# Heavy- and Light-Chain Edits to an Antibody Fv Against an HTH IS408-Type Domain Protein

The target is the HTH IS408-type domain-containing protein, from bacteria.

Target sequence: MAKKKKRTAMRKIREILRLHFDSKSSNRQIADALQMSKTNVYNSLSRFKESELTWPIPEDMPDTELQEGI

Starting antibody, heavy and light variable domains, each numbered sequentially along its chain: VH: QVQLVQSGAEVKKPGASVKVSCKASGYTFTRYVISWVRQAPGQGLEWMGWINPYYGTTSYNQKLQGRVTMTTDTSTSTAYMELRSLRSDDTAVYYCARVRGASPNTLLYWGQGTLVTVSS VL: DIVMTQSPDSLAVSLGERATINCKSSQSLLLSINGINGLTWYQQKPGQPPKLLIYWASRRASGVPDRFSGSGSGTDFTLTISSLQAEDVAVYYCQSYRNLRSTFGQGTKLEIK

Backbone model:
């Protein structure tokens, strides 16, 4: 249950970041758009901030590398 | 192919300023951070700062804060580093470098270097 | 700012032998949230810009021979060349990345014994 929800949030990580940084969407708007809890959106954005990675993410960066770095 | 071509060597007097350019090609300029690193003759590497061309945001070495300004011109895919109030110990080769991915200091592609000599 | 100290300052190693270079940071480079260390290794030969070897403490950059490996976490890091080749004569630098800023170590000169 928890492991599956965590993997789902990571699969959506690029879209969470895009909606946050490019569309300037609120956590509620992102959660509604992606069918996620607001808590999961907040946690994903917090993990990105703490990773010290930068947005935008290169188009050719694999999702597996991004998920490892967050 | 990713390429970073820097402006030519410069000779400056103490108190002057220098602005080094770094023209990027072969990739989407706004998608990657550019870092600037210098190396005095016979010395090690010194990180100067980085700039995110997408937002224009920067992070600078504290020792250089107040003397360094990094900018970009996205229309020409060019990064600039300006160092003011030059001193003789600013004599160095100045490099621009592009990051590998989304971490600002995994520097994969490097310019050829620009020698700046500061002498009275 | 973080202080990065490399050891030794120089070393001489025979061809085919193992070379070990250490790097110590004054603060942890471990990002607790993802387990990644903001530690990078570079090789620099005379008259050339640095070449990226290792990122995130242990990941080899594309095209870097597998005789180069990185290890360590937190404050203590190691670059290992498992079988030294003549082309590996260079100065090696570690670089920290934490709190959006960076510091290089002082460099380690590697020579053939």
């Amino acid at each position: 249950m928890a492991k599956k929800k965590k993997r789902t949030a990571m699969r959506k990580i690029r879209e969470i970041l895009r909606l946050h940084f490019d569309s300037k969407s609120s956590n509620r708007q992102i959660a509604d758009a992606l069918q996620m809890s607001k808590t999961n959106v907040y946690n994903s954005l917090s993990r990105f901030k703490e990773s010290e990675l930068t947005w935008p993410i290169p188009e050719d960066m694999p999702d597996t590398e991004l998920q490892e770095g967050i | 192919q990713v390429q970073l071509v820097q402006s030519g060597a410069e000779v400056k007097k103490p108190g002057a300023s220098v602005k080094v350019s770094c023209k990027a090609s072969g990739y989407t300029f706004t998608r990657y951070v550019i870092s600037w690193v210098r190396q005095a003759p016979g010395q090690g590497l010194e990180w100067m700062g980085w700039i995110n061309p997408y937002y224009g945001t920067t992070s600078y070495n504290q020792k250089l804060q107040g003397r360094v300004t990094m900018t970009t011109d996205t229309s020409t895919s060019t990064a600039y580093m300006e160092l003011r109030s030059l001193r003789s110990d600013d004599t160095a080769v100045y490099y621009c470098a592009r990051v590998r991915g989304a971490s600002p200091n995994t520097l994969l592609y490097w310019g050829q270097g620009t020698l700046v000599t500061v002498s009275s | 700012d973080i202080v990065m100290t490399q050891s030794p300052d120089s070393l001489a190693v025979s061809l085919g032998e193992r070379a070990t270079i250490n790097c110590k940071s004054s603060q942890s480079l471990l990002l607790s949230i993802n387990g990644i260390n903001g530690l990078t290794w570079y090789q620099q030969k005379p008259g050339q810009p640095p070449k990226l070897l290792i990122y995130w403490a242990s990941r080899r950059a594309s095209g870097v021979p597998d005789r180069f490996s990185g290890s360590g976490s937190g404050t203590d890091f190691t670059l290992t060349i498992s079988s030294l080749q003549a082309e590996d004569v260079a100065v090696y630098y570690c670089q920290s990345y934490r709190n959006l800023r960076s510091t290089f170590g002082q460099g380690t000169k590697l020579e053939i014994k």

Every structure and every change in binding reported here is the output of a computational model, not an observation, and whether any of these designs really binds is unknown.

## 1. Light R98L

The first edit replaces Arg98 in the third CDR loop of the light chain (CDR-L3) with Leu. The model does not place the starting antibody reliably on the target, so the contacts of Arg98 cannot be stated.

Computed binding is essentially unchanged, and the starting design remains the running best. In the new model, Leu98 makes only slight contact with target Glu52. Leu has no charge to offer an acidic residue, which may be why this new contact brings no predicted gain.

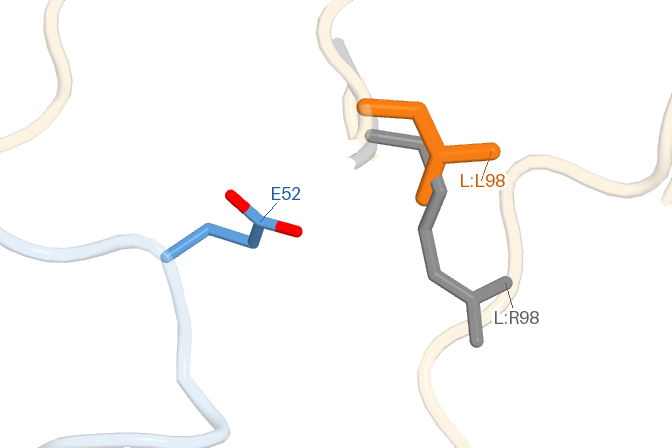
Light R98L, with the old side chain in gray, the new one in orange and target Glu52 in blue. Throughout, dashed lines are the polar contacts of just the one model drawn; the description keeps to bonds found in a majority of the models.

## 2. Heavy Y54M

This round moves to the heavy chain, where Tyr54 in CDR-H2 becomes Met. The contacts of Tyr54 are also unknown, because the starting pose is unreliable.

The predicted effect is neutral: the edit neither strengthens nor weakens the modelled interaction, and it is not carried forward. Met54 is not placed with confidence either. Both side chains are sizeable and can make apolar contacts, which may be why the swap is tolerated, but no contacts are available to test that.

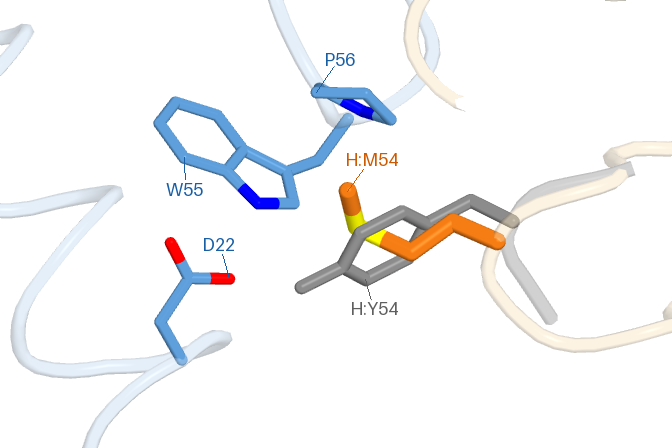
Heavy Y54M, shown with target Asp22, Trp55 and Pro56.

## 3. Heavy Y54L + light W56F

Two edits are made together on the starting design. Heavy Tyr54 becomes Leu, and light Trp56, in CDR-L2, becomes Phe. Neither original residue has a dependable set of target contacts.

The pair is computed to be unfavorable, so both edits are dropped. The replacements have no reliable placement. Each is smaller than the residue it replaces, so lost contact surface is a plausible cause, but the round cannot show which edit does the harm.

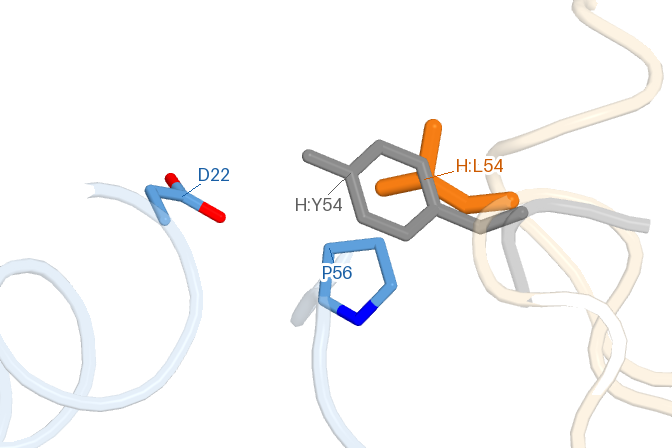
Heavy Y54L, shown with target Asp22 and Pro56.

## 4. Light Y55F

Light Tyr55 is a framework residue beside CDR-L2. Changing it to Phe removes the hydroxyl and keeps the aromatic ring. What Tyr55 touches in the starting design is not resolved.

Computed binding stays level, and the running best is still the starting antibody. Phe55 lies at the margin of the interface, with a faint contact to target Glu65. The result suggests that the hydroxyl contributes little here.

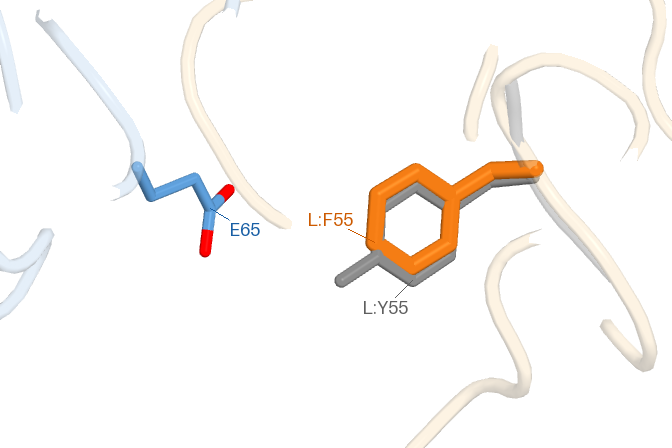
Light Y55F, shown with target Glu65.

## 5. Light L31D

Leu31 sits in CDR-L1, the first CDR loop of the light chain. The edit exchanges this apolar side chain for a negatively charged Asp. The contacts of Leu31 are not yet known.

The edited antibody is expected to be a weaker binder, and Leu31 is kept. Asp31 has no trustworthy position on the target. The likely reason is the loss of an apolar side chain in favor of a charged one, though the model shows no contact that would confirm it.

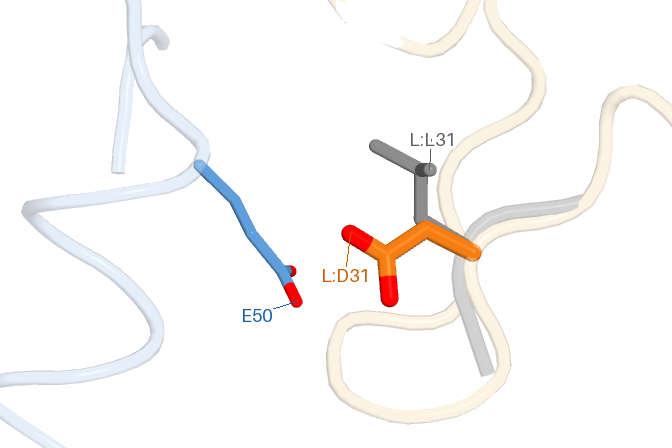
Light L31D, with the old binder laid onto the new pose and target Glu50 drawn.

## 6. Light I33P + light N34D

Two neighbors in CDR-L1 change together: Ile33 becomes Pro, and Asn34 becomes Asp. The starting model gives no firm contacts for either.

The modelled interaction gets weaker, and neither edit is kept. The new residues are not placed reliably. Pro restricts the backbone and Asp adds negative charge, so either could be responsible; the round does not separate them.

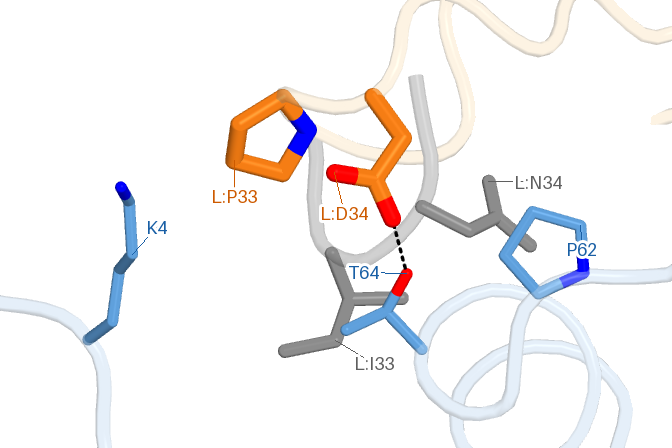
Light I33P and light N34D, with the old binder laid onto the new pose and target Lys4, Pro62 and Thr64 drawn.

## 7. Light L31S + light Y97F

Light Leu31 is changed again, this time to the small, polar Ser, while Tyr97 in CDR-L3 becomes Phe. The contacts of both original residues remain undefined.

The predicted effect is negative, and the starting design stays the running best. Neither Ser31 nor Phe97 is confidently positioned. Ser, like Asp before it, removes the apolar side chain at position 31, which may explain the drop, but a contribution from Y97F cannot be excluded.

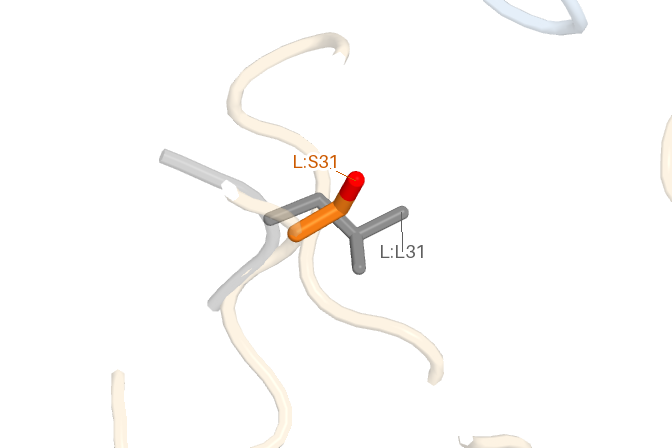
Light L31S, with the old binder laid onto the new pose and no target residue close enough to be drawn.

## 8. Light I33R

Light Ile33 is now changed to Arg, replacing an apolar side chain with a long, positively charged one. As before, the contacts of Ile33 cannot be read from the starting model.

Computed binding goes up, and I33R is carried forward in the new running best. Arg33 lies against target Arg47 and Glu50, forms a salt bridge with Glu50, and hydrogen-bonds to Arg47 through its own backbone. The attraction between Arg33 and Glu50 probably supports the gain, despite the like charge of Arg47 nearby.

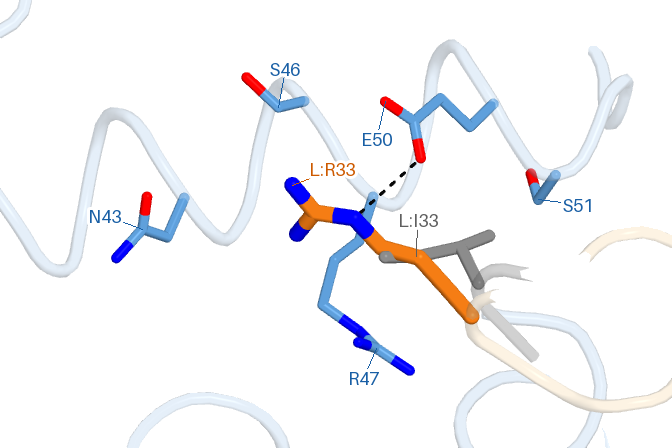
Light I33R, shown with target Asn43, Ser46, Arg47, Glu50 and Ser51.

## 9. Light L31I

With Arg33 in place, light Leu31 can be seen resting against target Ser51. The edit changes it to Ile, an isomer of the same size.

The computed result is a tie, so Leu31 stays. Ile31 keeps the contact with Ser51 and adds one with Glu52, while light Ile36 now meets Glu68. Leu and Ile are equally apolar, which fits the even outcome; the extra contacts bring no predicted advantage.

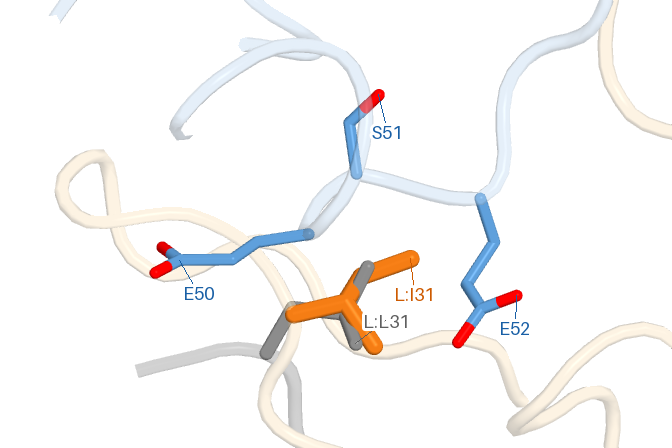
Light L31I, shown with target Glu50, Ser51 and Glu52.

## 10. Heavy Y32M + light I36L

Heavy Tyr32, in CDR-H1, lies against target Pro58 and hydrogen-bonds to Asp60. Light Ile36, in CDR-L1, makes only light contact with Glu68 and Gly69. The edits turn Tyr32 into Met and Ile36 into Leu.

Computed binding falls sharply, and both edits are rejected. Neither new side chain has a confident placement. Met lacks the hydroxyl of Tyr and cannot replace its hydrogen bond to Asp60, a likely part of the loss, although the share due to I36L is untested.

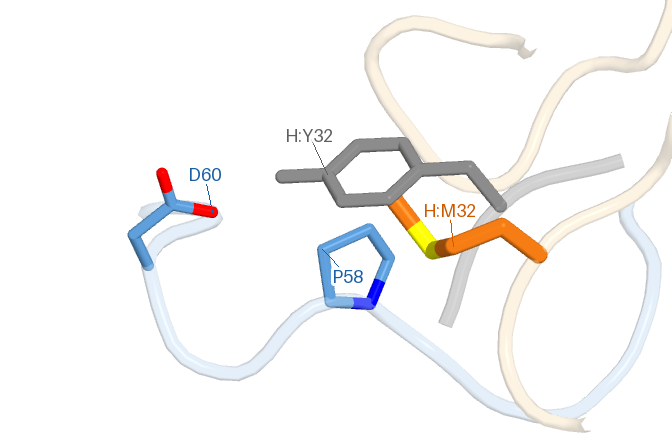
Heavy Y32M, shown with target Pro58 and Asp60.

## 11. Light R33Q

This round returns to light Arg33, which pairs with target Glu50, lies along Arg47, and hydrogen-bonds to Arg47 through its backbone. Gln is polar but uncharged.

The edit is expected to give a weaker binder, so Arg33 is retained. Gln33 has no dependable contacts in the new model. It cannot form a salt bridge with Glu50, and that is the simplest explanation for the decline.

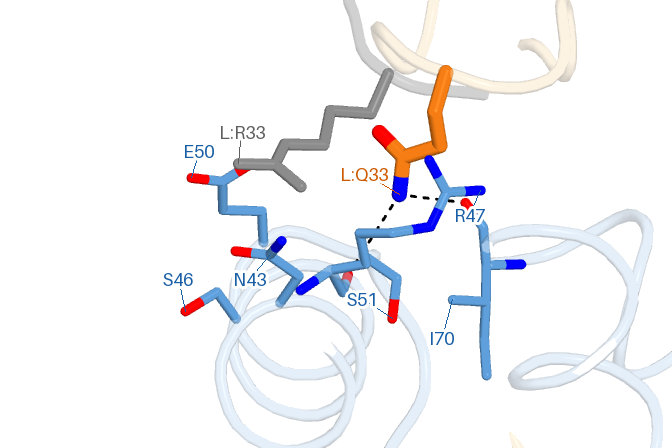
Light R33Q, shown with target Asn43, Ser46, Arg47, Glu50, Ser51 and Ile70.

## 12. Heavy R31S + heavy Y55H

Heavy Arg31, in CDR-H1, lies against target Pro56, and its side chain hydrogen-bonds to the backbone of Ile57. Heavy Tyr55, in CDR-H2, lies against Trp55. The edits make these residues Ser and His.

The pair is computed to be favorable, and both edits join the running best. Ser31 grazes Pro56 and Pro58, while His55 lightly meets Phe21, Asp22 and Trp55. Heavy Tyr54 gains contact with Trp55, but light Asn34 loses contact with Ile70. The edited residues hold the target less closely than before, so the contacts do not clearly explain the gain, and credit cannot be divided between the edits.

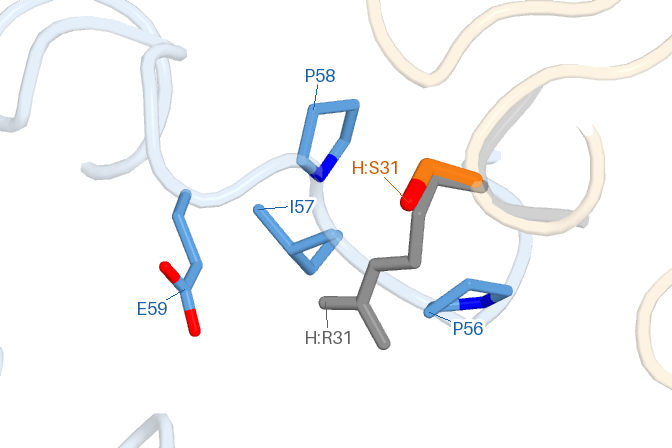
Heavy R31S, shown with target Pro56, Ile57, Pro58 and Glu59.

## 13. Heavy S103D + heavy T106R

Both edits fall in CDR-H3. Heavy Ser103 touches target Leu53 only slightly, and Thr106 has no lasting contact. They become Asp and Arg.

The modelled interaction gets stronger, and both edits are carried forward. Arg106 forms a salt bridge with Glu65, while Asp103 makes slight contact with Leu53 and Met61. Elsewhere, heavy Arg98 pairs with Asp60, Tyr32 meets Asp60, and Val33 meets Thr54. Heavy Ala102 loses contact with Leu53, and light Leu31 with Glu52. The new pairings of opposite charge are a reasonable explanation, but the role of S103D alone is unknown.

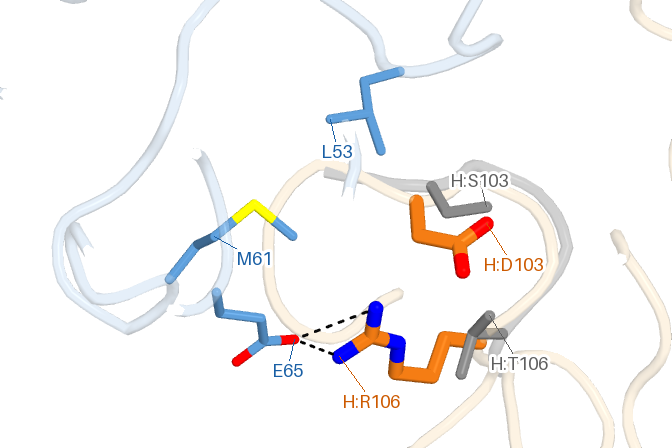
Heavy S103D and heavy T106R, shown with target Leu53, Met61 and Glu65.

## 14. Light W56Y

Light Trp56 now has a defined place in the model, against target Glu65, Glu68 and Gly69. The edit replaces it with Tyr, a smaller aromatic residue.

The predicted effect is negative, and Trp56 is kept. Tyr56 still meets Glu68 and Gly69 but not Glu65. Heavy Asp103 gains contact with Leu53 and light Arg59 with Glu68, yet the contacts of heavy Tyr32, Arg98 and Arg100 with Asp60 disappear. The smaller side chain may fill this site less well; why the distant Asp60 contacts change is unclear.

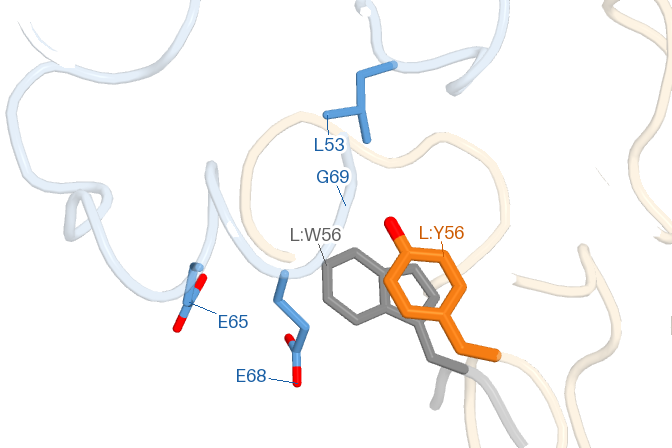
Light W56Y, shown with target Leu53, Glu65, Glu68 and Gly69.

## 15. Heavy G101R + heavy P104S

Heavy Gly101 hydrogen-bonds to target Asp60 through its backbone, and heavy Pro104 lies against Thr54. These CDR-H3 residues become Arg and Ser.

Computed binding drops by a large margin, and neither edit is kept. Arg101 reaches Met61 and Glu65 and forms a salt bridge with Glu65, while Ser104 only brushes Glu52 and Thr54. Light Asn34 gains a hydrogen bond to the backbone of Glu68, but heavy Tyr32, Arg98 and Arg100 lose their contacts with Asp60. Arg is far bulkier than Gly and may disturb this arrangement, though P104S could also contribute.

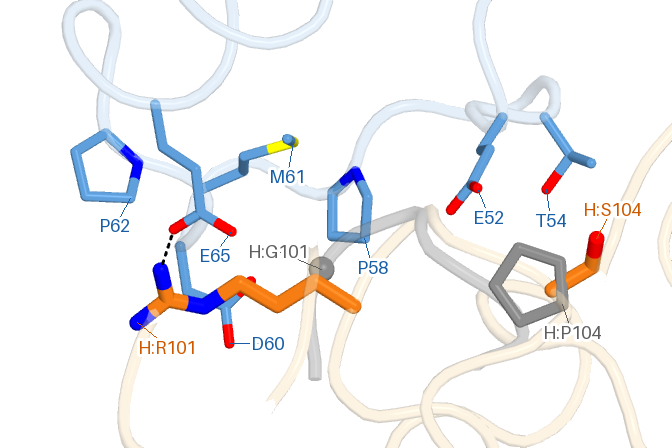
Heavy G101R and heavy P104S, shown with target Glu52, Thr54, Pro58, Asp60, Met61, Pro62 and Glu65.

## The overall best design

The overall best is the design reached in round 13. It carries light I33R and heavy R31S, Y55H, S103D and T106R, and its computed binding is far stronger than that of the starting antibody. The model places its interface with moderate confidence.

Final heavy and light variable domains: VH: QVQLVQSGAEVKKPGASVKVSCKASGYTFTSYVISWVRQAPGQGLEWMGWINPYHGTTSYNQKLQGRVTMTTDTSTSTAYMELRSLRSDDTAVYYCARVRGADPNRLLYWGQGTLVTVSS VL: DIVMTQSPDSLAVSLGERATINCKSSQSLLLSRNGINGLTWYQQKPGQPPKLLIYWASRRASGVPDRFSGSGSGTDFTLTISSLQAEDVAVYYCQSYRNLRSTFGQGTKLEIK

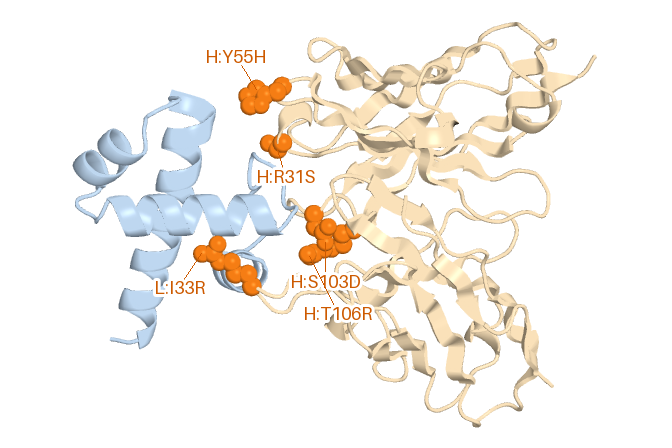
The whole final complex, with the target in pale blue, the binder in pale orange and the side chains that differ from the start as orange spheres.

## What this target wants from a binder

The predictions favor positive charge opposite the target's acidic residues. Light position 33 has the clearest case: Arg improves on Ile, and neutral Gln is worse than Arg. In the final model, Arg33 pairs with Glu50. Heavy Arg106 pairs with Glu65, though it arrived together with S103D. Charge alone is not enough, since G101R also reaches Glu65 in a pair that scores far worse. Light Arg98 pairs with Glu52 in the final model, but its change to Leu was neutral in the starting design, so its importance is unproven.

Around Asp60, the predictions favor keeping heavy Tyr32, Arg98, Gly101 and Arg100. A Tyr at position 32 can both lie against Pro58 and hydrogen-bond to Asp60; Met cannot do the latter, although its loss was tested only alongside I36L. At position 101, small Gly looks safer than bulky Arg, with the doubt that P104S was changed too.

Light position 56 favors the large aromatic Trp near Glu65, Glu68 and Gly69. Tyr alone is worse, and Phe is worse in a pair. Light position 31 favors an apolar side chain near Ser51: Leu and Ile are equivalent, Asp is worse, and Ser is worse in a pair.

Heavy Tyr54 meets Asp22, Trp55 and Pro56 in the final model, yet Met was tolerated in the starting design, so a strict need for Tyr is not shown. Heavy Ser31 and His55 are favored only as a pair. The main things to avoid are losing the charge at light 33, shrinking light Trp56, placing polar or acidic groups at light 31, and disturbing the contacts around Asp60.